# Reading a minibinder interface, side chain by side chain

The target is a pyridoxamine 5'-phosphate oxidase N-terminal domain-containing protein from Actinomycetes: MARLATVGAGGRPHLVPVVFALTGDTVATAVDHKPKRSQRLRRLDNIRANPAVCLLVDGYDEDWDVLWWARADGTARVLPPADESAASAAYVRLLADKYAAQYADRPPTGPVVEIAVDRWSGWQATGTA

The starting design is a 66-residue minibinder: RSDDERLIMLILQVMALAPAGDIKIPDAVFDIRKDPRSIEIEITGASLEQLFAGLEQIRDEARAAQ

This is the structural model for those sequences.
Amino acid sequence: MARLATVGAGGRPHLVPVVFALTGDTVATAVDHKPKRSQRLRRLDNIRANPAVCLLVDGYDEDWDVLWWARADGTARVLPPADESAASAAYVRLLADKYAAQYADRPPTGPVVEIAVDRWSGWQATGTA
Amino acid sequence: RSDDERLIMLILQVMALAPAGDIKIPDAVFDIRKDPRSIEIEITGASLEQLFAGLEQIRDEARAAQ
Repeated sequence: MARLATVGAGGRPHLVPVVFALTGDTVATAVDHKPKRSQRLRRLDNIRANPAVCLLVDGYDEDWDVLWWARADGTARVLPPADESAASAAYVRLLADKYAAQYADRPPTGPVVEIAVDRWSGWQATGTA
Repeated sequence: RSDDERLIMLILQVMALAPAGDIKIPDAVFDIRKDPRSIEIEITGASLEQLFAGLEQIRDEARAAQ
């Protein structure tokens, strides 16, 4: 599970949890099934207006000496759903393979966000305790 | 192990093993900053293939210097 940051109107930050897959220089993310009744999602509108995005994955533990995070900063675009785009279908297959138990017979059917990563960052606590 | 998990593991290994400072290769810069309680890395200019190769090289060189 990762967190996707997008830029809203007036520069307002927007942050939601997403699942993702990495292939080549690209991160692909699909919309969670829960908001599938509408094609208008805030994060998709944000990306169409401003493609700058950030994706964060972290490892939380009660032992704070083992905390870490990794972040991709990049440029996103919104692709049509898998039934309208071969590129989206390939990304959906990667996501379904990564999350086989969750997607088994219900692959994502909405638009796909494709992120070209410009910068990778990482952080970790030191275990000096 | 998926590519994202492998990338994260390599980033963490490099932060733990390599010295602080800039590490430059022709197509990328790896900037490692170390404080008493934390380590941070920033990587620019690399394709994913170059990122894997660069991180593995830095890790292996750091291990050899230990």

The site centres on a target strand running from Asp118 to Ala125. The binder's third strand lies alongside it, making backbone hydrogen bonds to target Trp120, Gly122 and Gln124. The binder's first helix covers a neighbouring surface that includes target Phe20, Leu22 and Trp68, while its second helix reaches the target loop at Gly24 and Asp25.

Each trial mutates the working design, meaning the best binder so far. All structures and binding effects here come from computation rather than measurement.

## The paired strands and their surroundings

Consider Ile41→Val, at a binder residue that pairs with the backbone of target Gly122 and rests against it. Does it raise, lower or preserve binding? It lowers predicted binding sharply, and no reliable pose emerges. Glycine has no side chain, so isoleucine may fill space beside it that the shorter valine leaves empty.

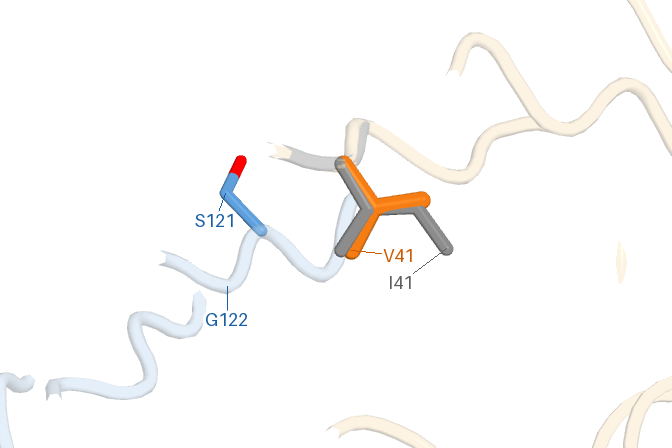
Ile41→Val near target Ser121 and Gly122, with the old side chain gray, the new one orange and target residues blue. Each close-up shows one of several predicted models, with close polar atoms joined by dashes; the discussion ignores those that don't recur across predictions.

Binder Leu12 contacts target Trp68 and Gln124, while Ile43 pairs with and leans on target Trp120. Does a variant with Leu12→Ala and Ile43→Thr retain less affinity than the working design? Yes, it is predicted to retain far less, and its placement is uncertain. Both mutations remove hydrophobic surface beside a tryptophan, so either could be responsible.

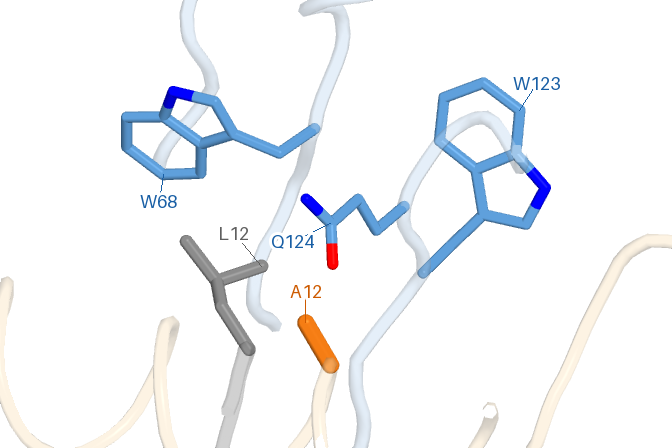
Leu12→Ala beside target Trp68, Trp123 and Gln124.

Binder Asp4 lies against target Phe20 and Leu22 and forms a salt bridge with Lys98; binder Thr44 touches target Arg119. Would ordering Asp4→Glu with Thr44→Glu give a better binder? No, the prediction is a worse one. Without a dependable pose, the contacts cannot explain why.

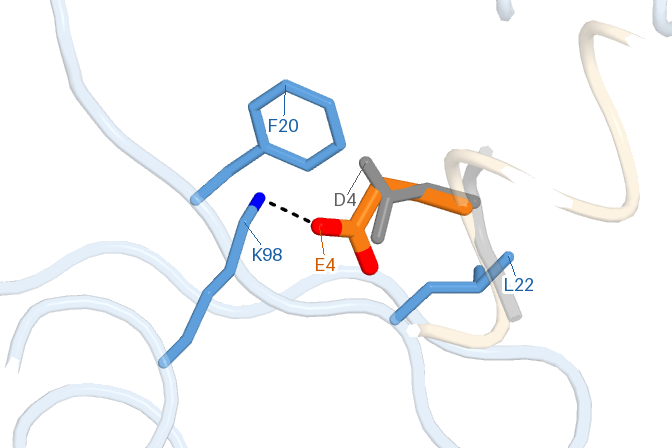
Asp4→Glu among target Phe20, Leu22 and Lys98.

Binder Arg37 hydrogen-bonds to the backbone of target Thr126, and Leu51, on the binder's second helix, meets target Trp120. Arg37→Asn with Leu51→Phe: keep or toss? Toss, since computed binding worsens greatly and no convincing complex forms. Phenylalanine might crowd the tryptophan, though the loop mutation could matter as much.

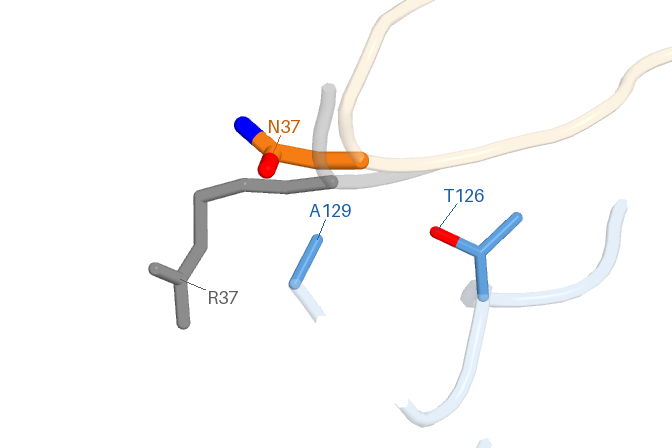
Arg37→Asn near target Thr126 and Ala129.

## Along the first helix

Binder Ile11 only grazes target Gly122. Is the Ile11→Met version a better binder than the working design? Yes, it is predicted to be better, and Met11 is carried forward. It lightly touches target Ala70, Ser121 and Gly122, while binder Ile39 stops leaning on target Gln124. The longer, unbranched side chain probably follows this surface more easily.

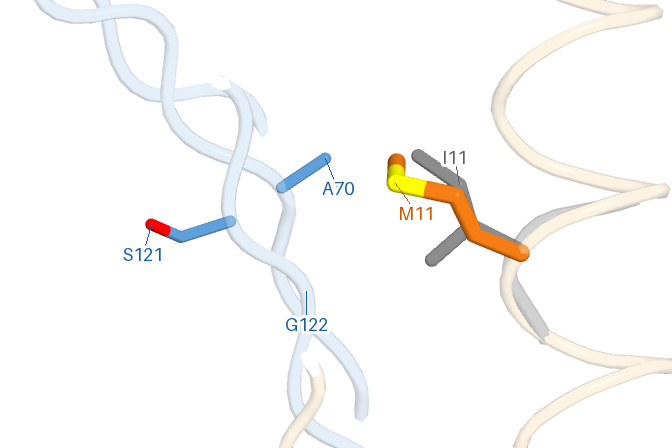
Ile11→Met beside target Ala70, Ser121 and Gly122.

Binder Asp4 holds its salt bridge to target Lys98, and Met15 lies across target Gly122, Trp123 and Gln124. What do Asp4→His and Met15→Gln do to binding? They weaken it greatly in the model, leaving no trustworthy pose. Losing the negative charge and making a packing residue polar are both plausible costs.

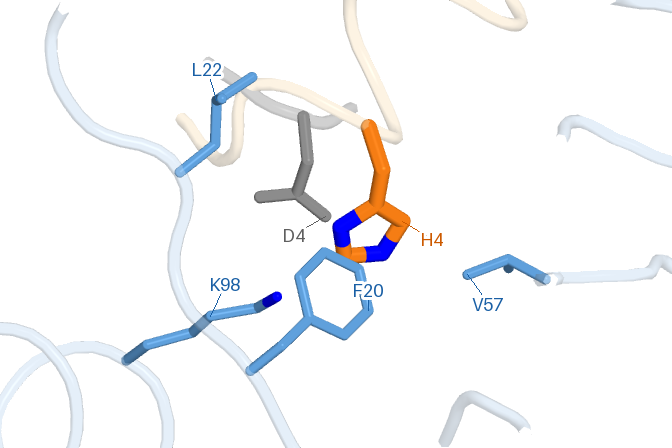
Asp4→His laid onto the earlier design's pose, with target Phe20, Leu22, Val57 and Lys98.

Consider Asp4→Glu, which lengthens the acid facing target Lys98, together with Ile39→Ala, which trims a strand residue that pairs with target Gln124 and touches Thr126. Does binding rise, fall or hold? Predicted binding falls steeply. The binder cannot be placed with confidence, so the cause stays unresolved.

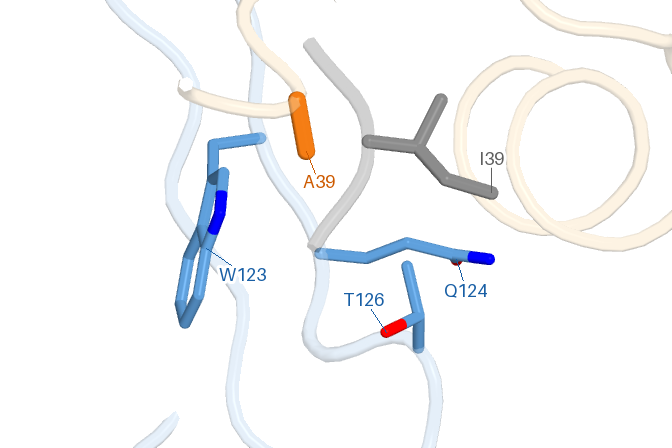
Ile39→Ala near target Trp123, Gln124 and Thr126.

Asp4→Val removes the charge beside target Lys98, and Met15→Trp puts a large ring where methionine meets target Gly122 through Gln124. Does this variant retain less affinity? Yes, much less is expected, and no clear pose appears. A missing salt bridge, crowding against the strand, or both could account for it.

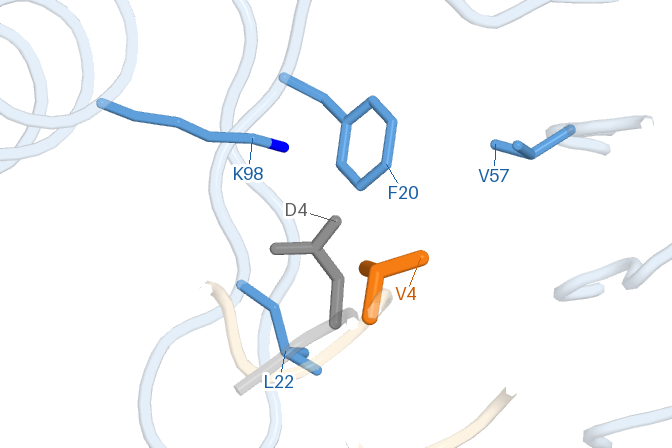
Asp4→Val overlaid on the earlier design's pose, with target Phe20, Leu22, Val57 and Lys98.

## The third strand, its loop and the second helix

Binder Leu12 sits against target Trp68 and Gln124, while Ser38 touches and hydrogen-bonds to target Trp123. Would Leu12→Lys with Ser38→His make a better binder? No, the model gives a worse one. Lys12 keeps leucine's contacts, and binder Glu40 gains contact with target Trp123, but His38 rests on that tryptophan without the hydrogen bond. The cost may lie in that lost bond or in placing a charge on a hydrophobic surface.

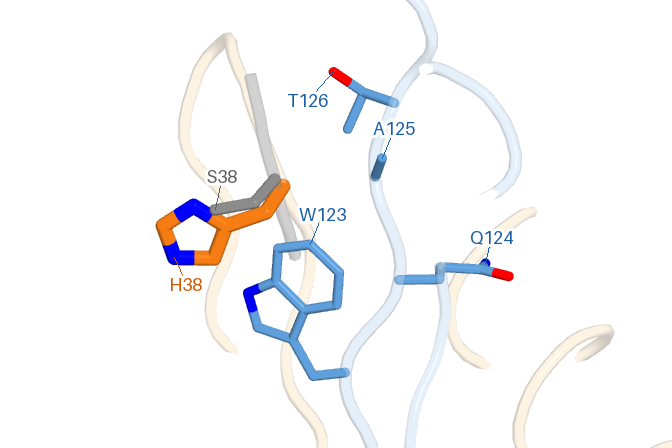
Ser38→His beside target Trp123, Gln124, Ala125 and Thr126.

Binder Thr44 rests against the positively charged target Arg119. Thr44→Glu on its own: keep or toss? Toss, because predicted binding worsens. Glu44 does form a salt bridge with the arginine, but binder Glu42 loses its own bridge and packing there. The acids appear to compete for the same partner, so the new bridge merely replaces an existing one.

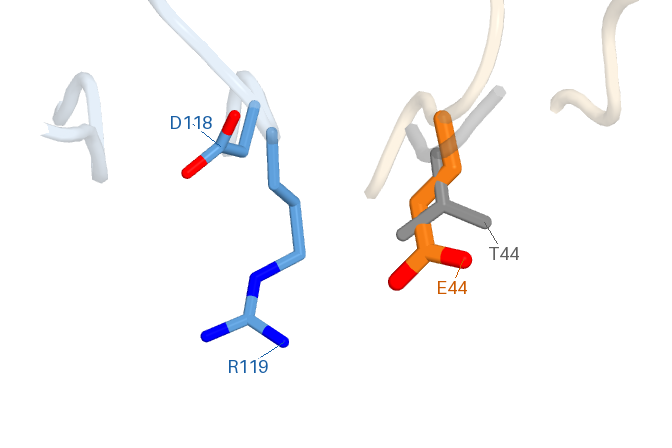
Thr44→Glu near target Asp118 and Arg119.

Binder Ile39 pairs with target Gln124 and touches Thr126, while Leu51 contacts target Trp120. Is the version with Ile39→Ala and Leu51→Ile the better binder? Yes, by prediction, and it becomes the working design. Ala39 keeps the backbone pairing, Ile51 only brushes the tryptophan, and binder Ile8 gains contact with target Ala70.

The mutations may let the first helix settle differently. Neither earns the credit alone, and Ile39→Ala fares very differently alongside Asp4→Glu, so context seems to matter.

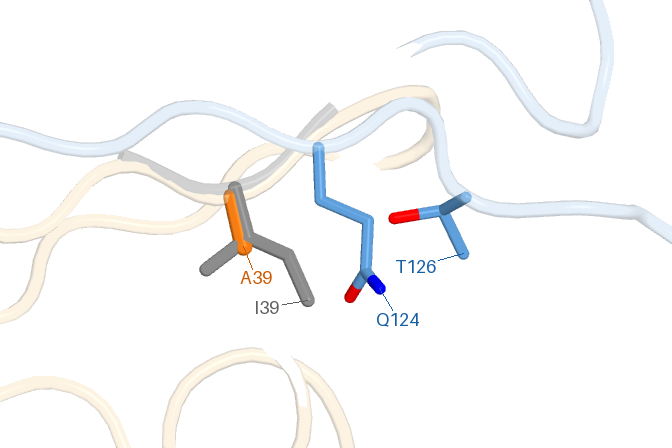
Ile39→Ala beside target Gln124 and Thr126.

Binder Ser38 now hydrogen-bonds to target Trp123 and Thr126, and Leu48 sits against target Leu22 and Gly24, with a backbone hydrogen bond to Asp25. What do Ser38→Asn and Leu48→Tyr do to binding? They weaken computed binding severely. Tyr48 keeps leucine's contacts, but Asn38 loses serine's hydrogen bonds and hardly reaches the tryptophan, and the pose shifts. Either larger side chain could be pushing the binder out of place.

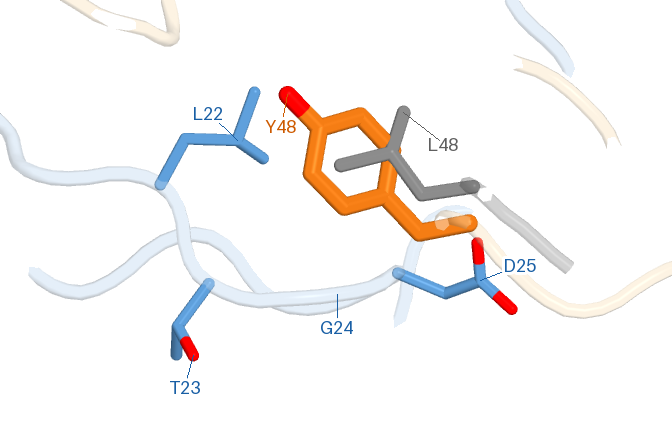
Leu48→Tyr against target Leu22, Thr23, Gly24 and Asp25.

Consider Ser38→Pro, at the serine bonded to target Trp123 and Thr126, with Ile43→Thr, at the residue paired with target Trp120. Is binding raised, lowered or preserved? It is predicted to drop a long way, with no credible pose. Proline lacks both a hydroxyl and a backbone NH and often disrupts strands, although the polar threonine may also contribute.

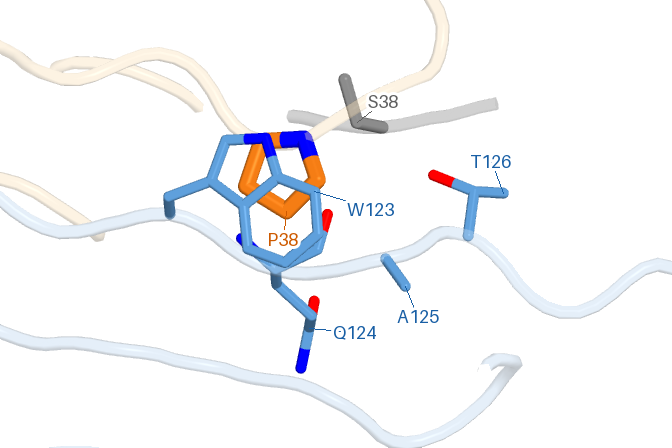
Ser38→Pro laid onto the earlier design's pose, with target Trp123, Gln124, Ala125 and Thr126.

Binder Arg37 meets target Thr126 backbone to backbone. Does the Arg37→Lys variant retain less affinity? Yes, far less in the prediction, which finds no secure placement. Lysine keeps the charge and could make the same backbone bond, so the contacts do not explain this loss.

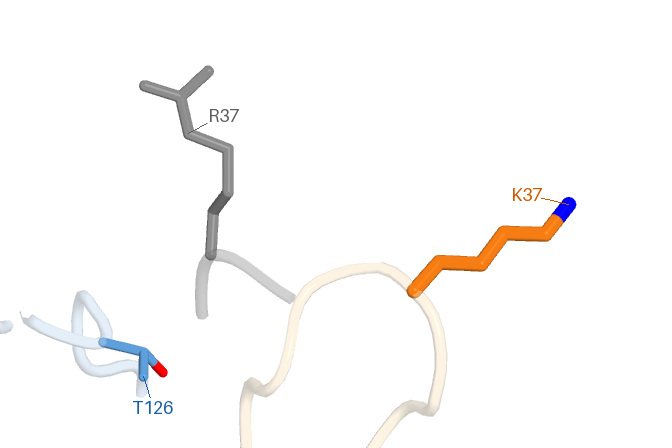
Arg37→Lys overlaid on the earlier design's pose, beside target Thr126.

## Around target Lys98 and Arg119

Binder Asp4 still contacts target Phe20, Leu22 and Lys98, while Ala46, in a binder loop, skims target Asp25. Would ordering Asp4→Glu with Ala46→Gly give a better binder? No, the predicted result is about equivalent, and the working design stays. Glu4 keeps aspartate's contacts, including the salt bridge, and adds packing against the lysine; Gly46 remains peripheral. The longer acid seems tolerable in this setting, even with Ala39 present.

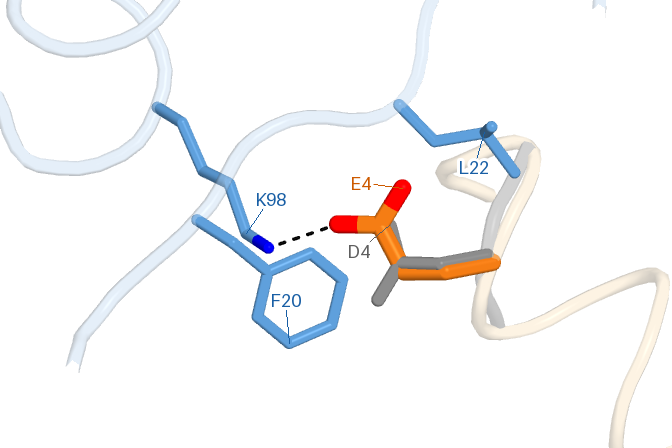
Asp4→Glu with target Phe20, Leu22 and Lys98.

Binder Arg1 has no lasting contact with the target, and Thr44 lies against target Arg119. Arg1→Met with Thr44→Trp: keep or toss? Keep, as modelled binding improves, and both join the working design. Met1 makes no steady contact either, Trp44 rests on the arginine, and binder Leu48 gains contact with target Trp120. An indole ring offers arginine a broad surface without adding a rival acid. That is a plausible explanation, though the trial does not separate the mutations.

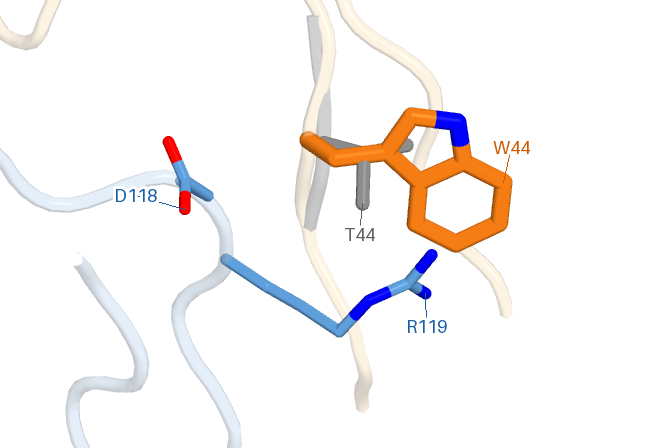
Thr44→Trp beside target Asp118 and Arg119.

Binder Asp4 bridges to target Lys98, and Ile8 fits against target Trp68 and Ala70. Is a version with Asp4→Tyr and Ile8→Phe better than the working design? No, it is predicted to be a much poorer binder. Tyr4 touches target Phe20, Leu22 and Val57 but gives up the salt bridge, while Phe8 keeps isoleucine's partners. Binder Leu12 also loses target Trp68, and Leu48 loses target Trp120. The added bulk may disturb packing elsewhere, compounding the loss of charge.

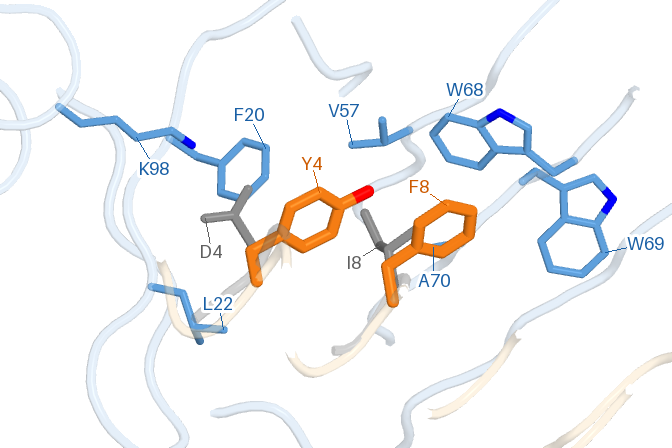
Asp4→Tyr and Ile8→Phe among target Phe20, Leu22, Val57, Trp68, Ala70 and Lys98.

Binder Arg37 hydrogen-bonds to target Thr126, and Trp44 covers target Arg119. What do Arg37→Asn and Trp44→Glu do to binding? They are expected to weaken it. Asn37 preserves the backbone bonds and Glu44 forms a salt bridge with target Arg119, but binder Glu42 again loses its bridge, and Leu48 parts from target Trp120. This fits the competition suggested by Thr44→Glu, although Asn37 may share the blame.

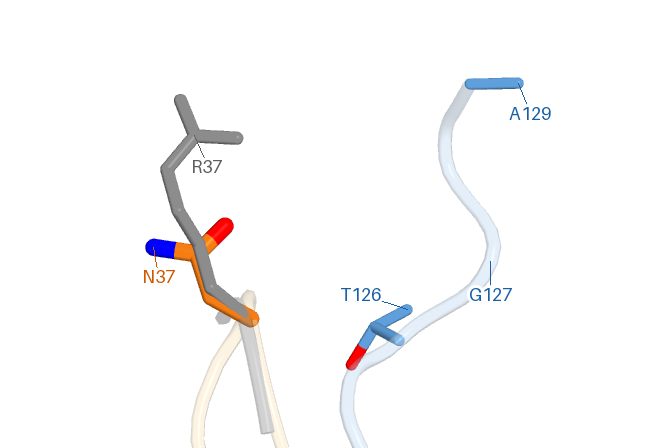
Arg37→Asn near target Thr126, Gly127 and Ala129.

## The whole interface

The best design overall carries Arg1→Met, Ile11→Met, Ile39→Ala, Thr44→Trp and Leu51→Ile. It is predicted to bind far better than the starting design, and its interface is modelled with confidence.

Its sequence is: MSDDERLIMLMLQVMALAPAGDIKIPDAVFDIRKDPRSAEIEIWGASLEQIFAGLEQIRDEARAAQ

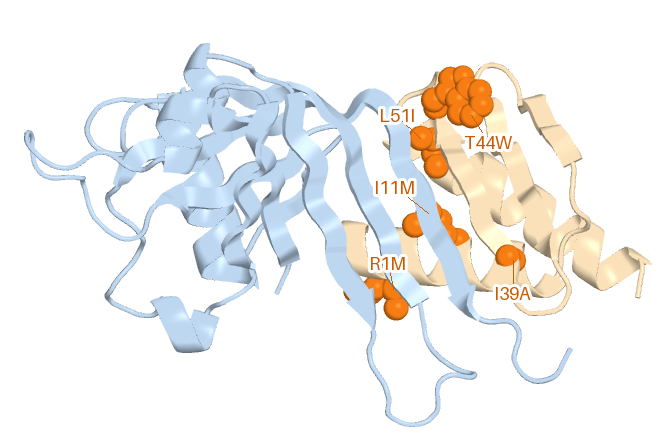
The final complex, with the target pale blue, the binder pale orange and side chains that differ from the start shown as orange spheres.

The predictions favor a binder that pairs with the target's strand, using the backbones of positions 39, 41 and 43 against target Gln124, Gly122 and Trp120. Alanine can serve at 39 when Ile51 accompanies it, whereas position 41 prefers isoleucine to valine. Just before this strand, Arg37 is favored over lysine for reasons that remain unclear. A small hydrogen-bonding serine at 38 and a hydrophobic isoleucine at 43 also look worth keeping, though their replacements are only tested alongside other mutations.

On the helices, the favored side chains are mostly aliphatic or methionine. Binder Leu7 and Leu48 meet target Trp120, Ile8 and Leu12 meet target Trp68, and the flexible Met11 and Met15 lie over target Gly122. Binder position 4 appears to need an acid for target Lys98, since every variant lacking one is predicted to bind far worse, though each carries another mutation too.

At target Arg119, the predictions favor a salt bridge from binder Glu42 with an aromatic neighbour, Trp44. They argue against a competing acid at 44, and suggest caution with polar residues on the packing face or bulky rings along the helices.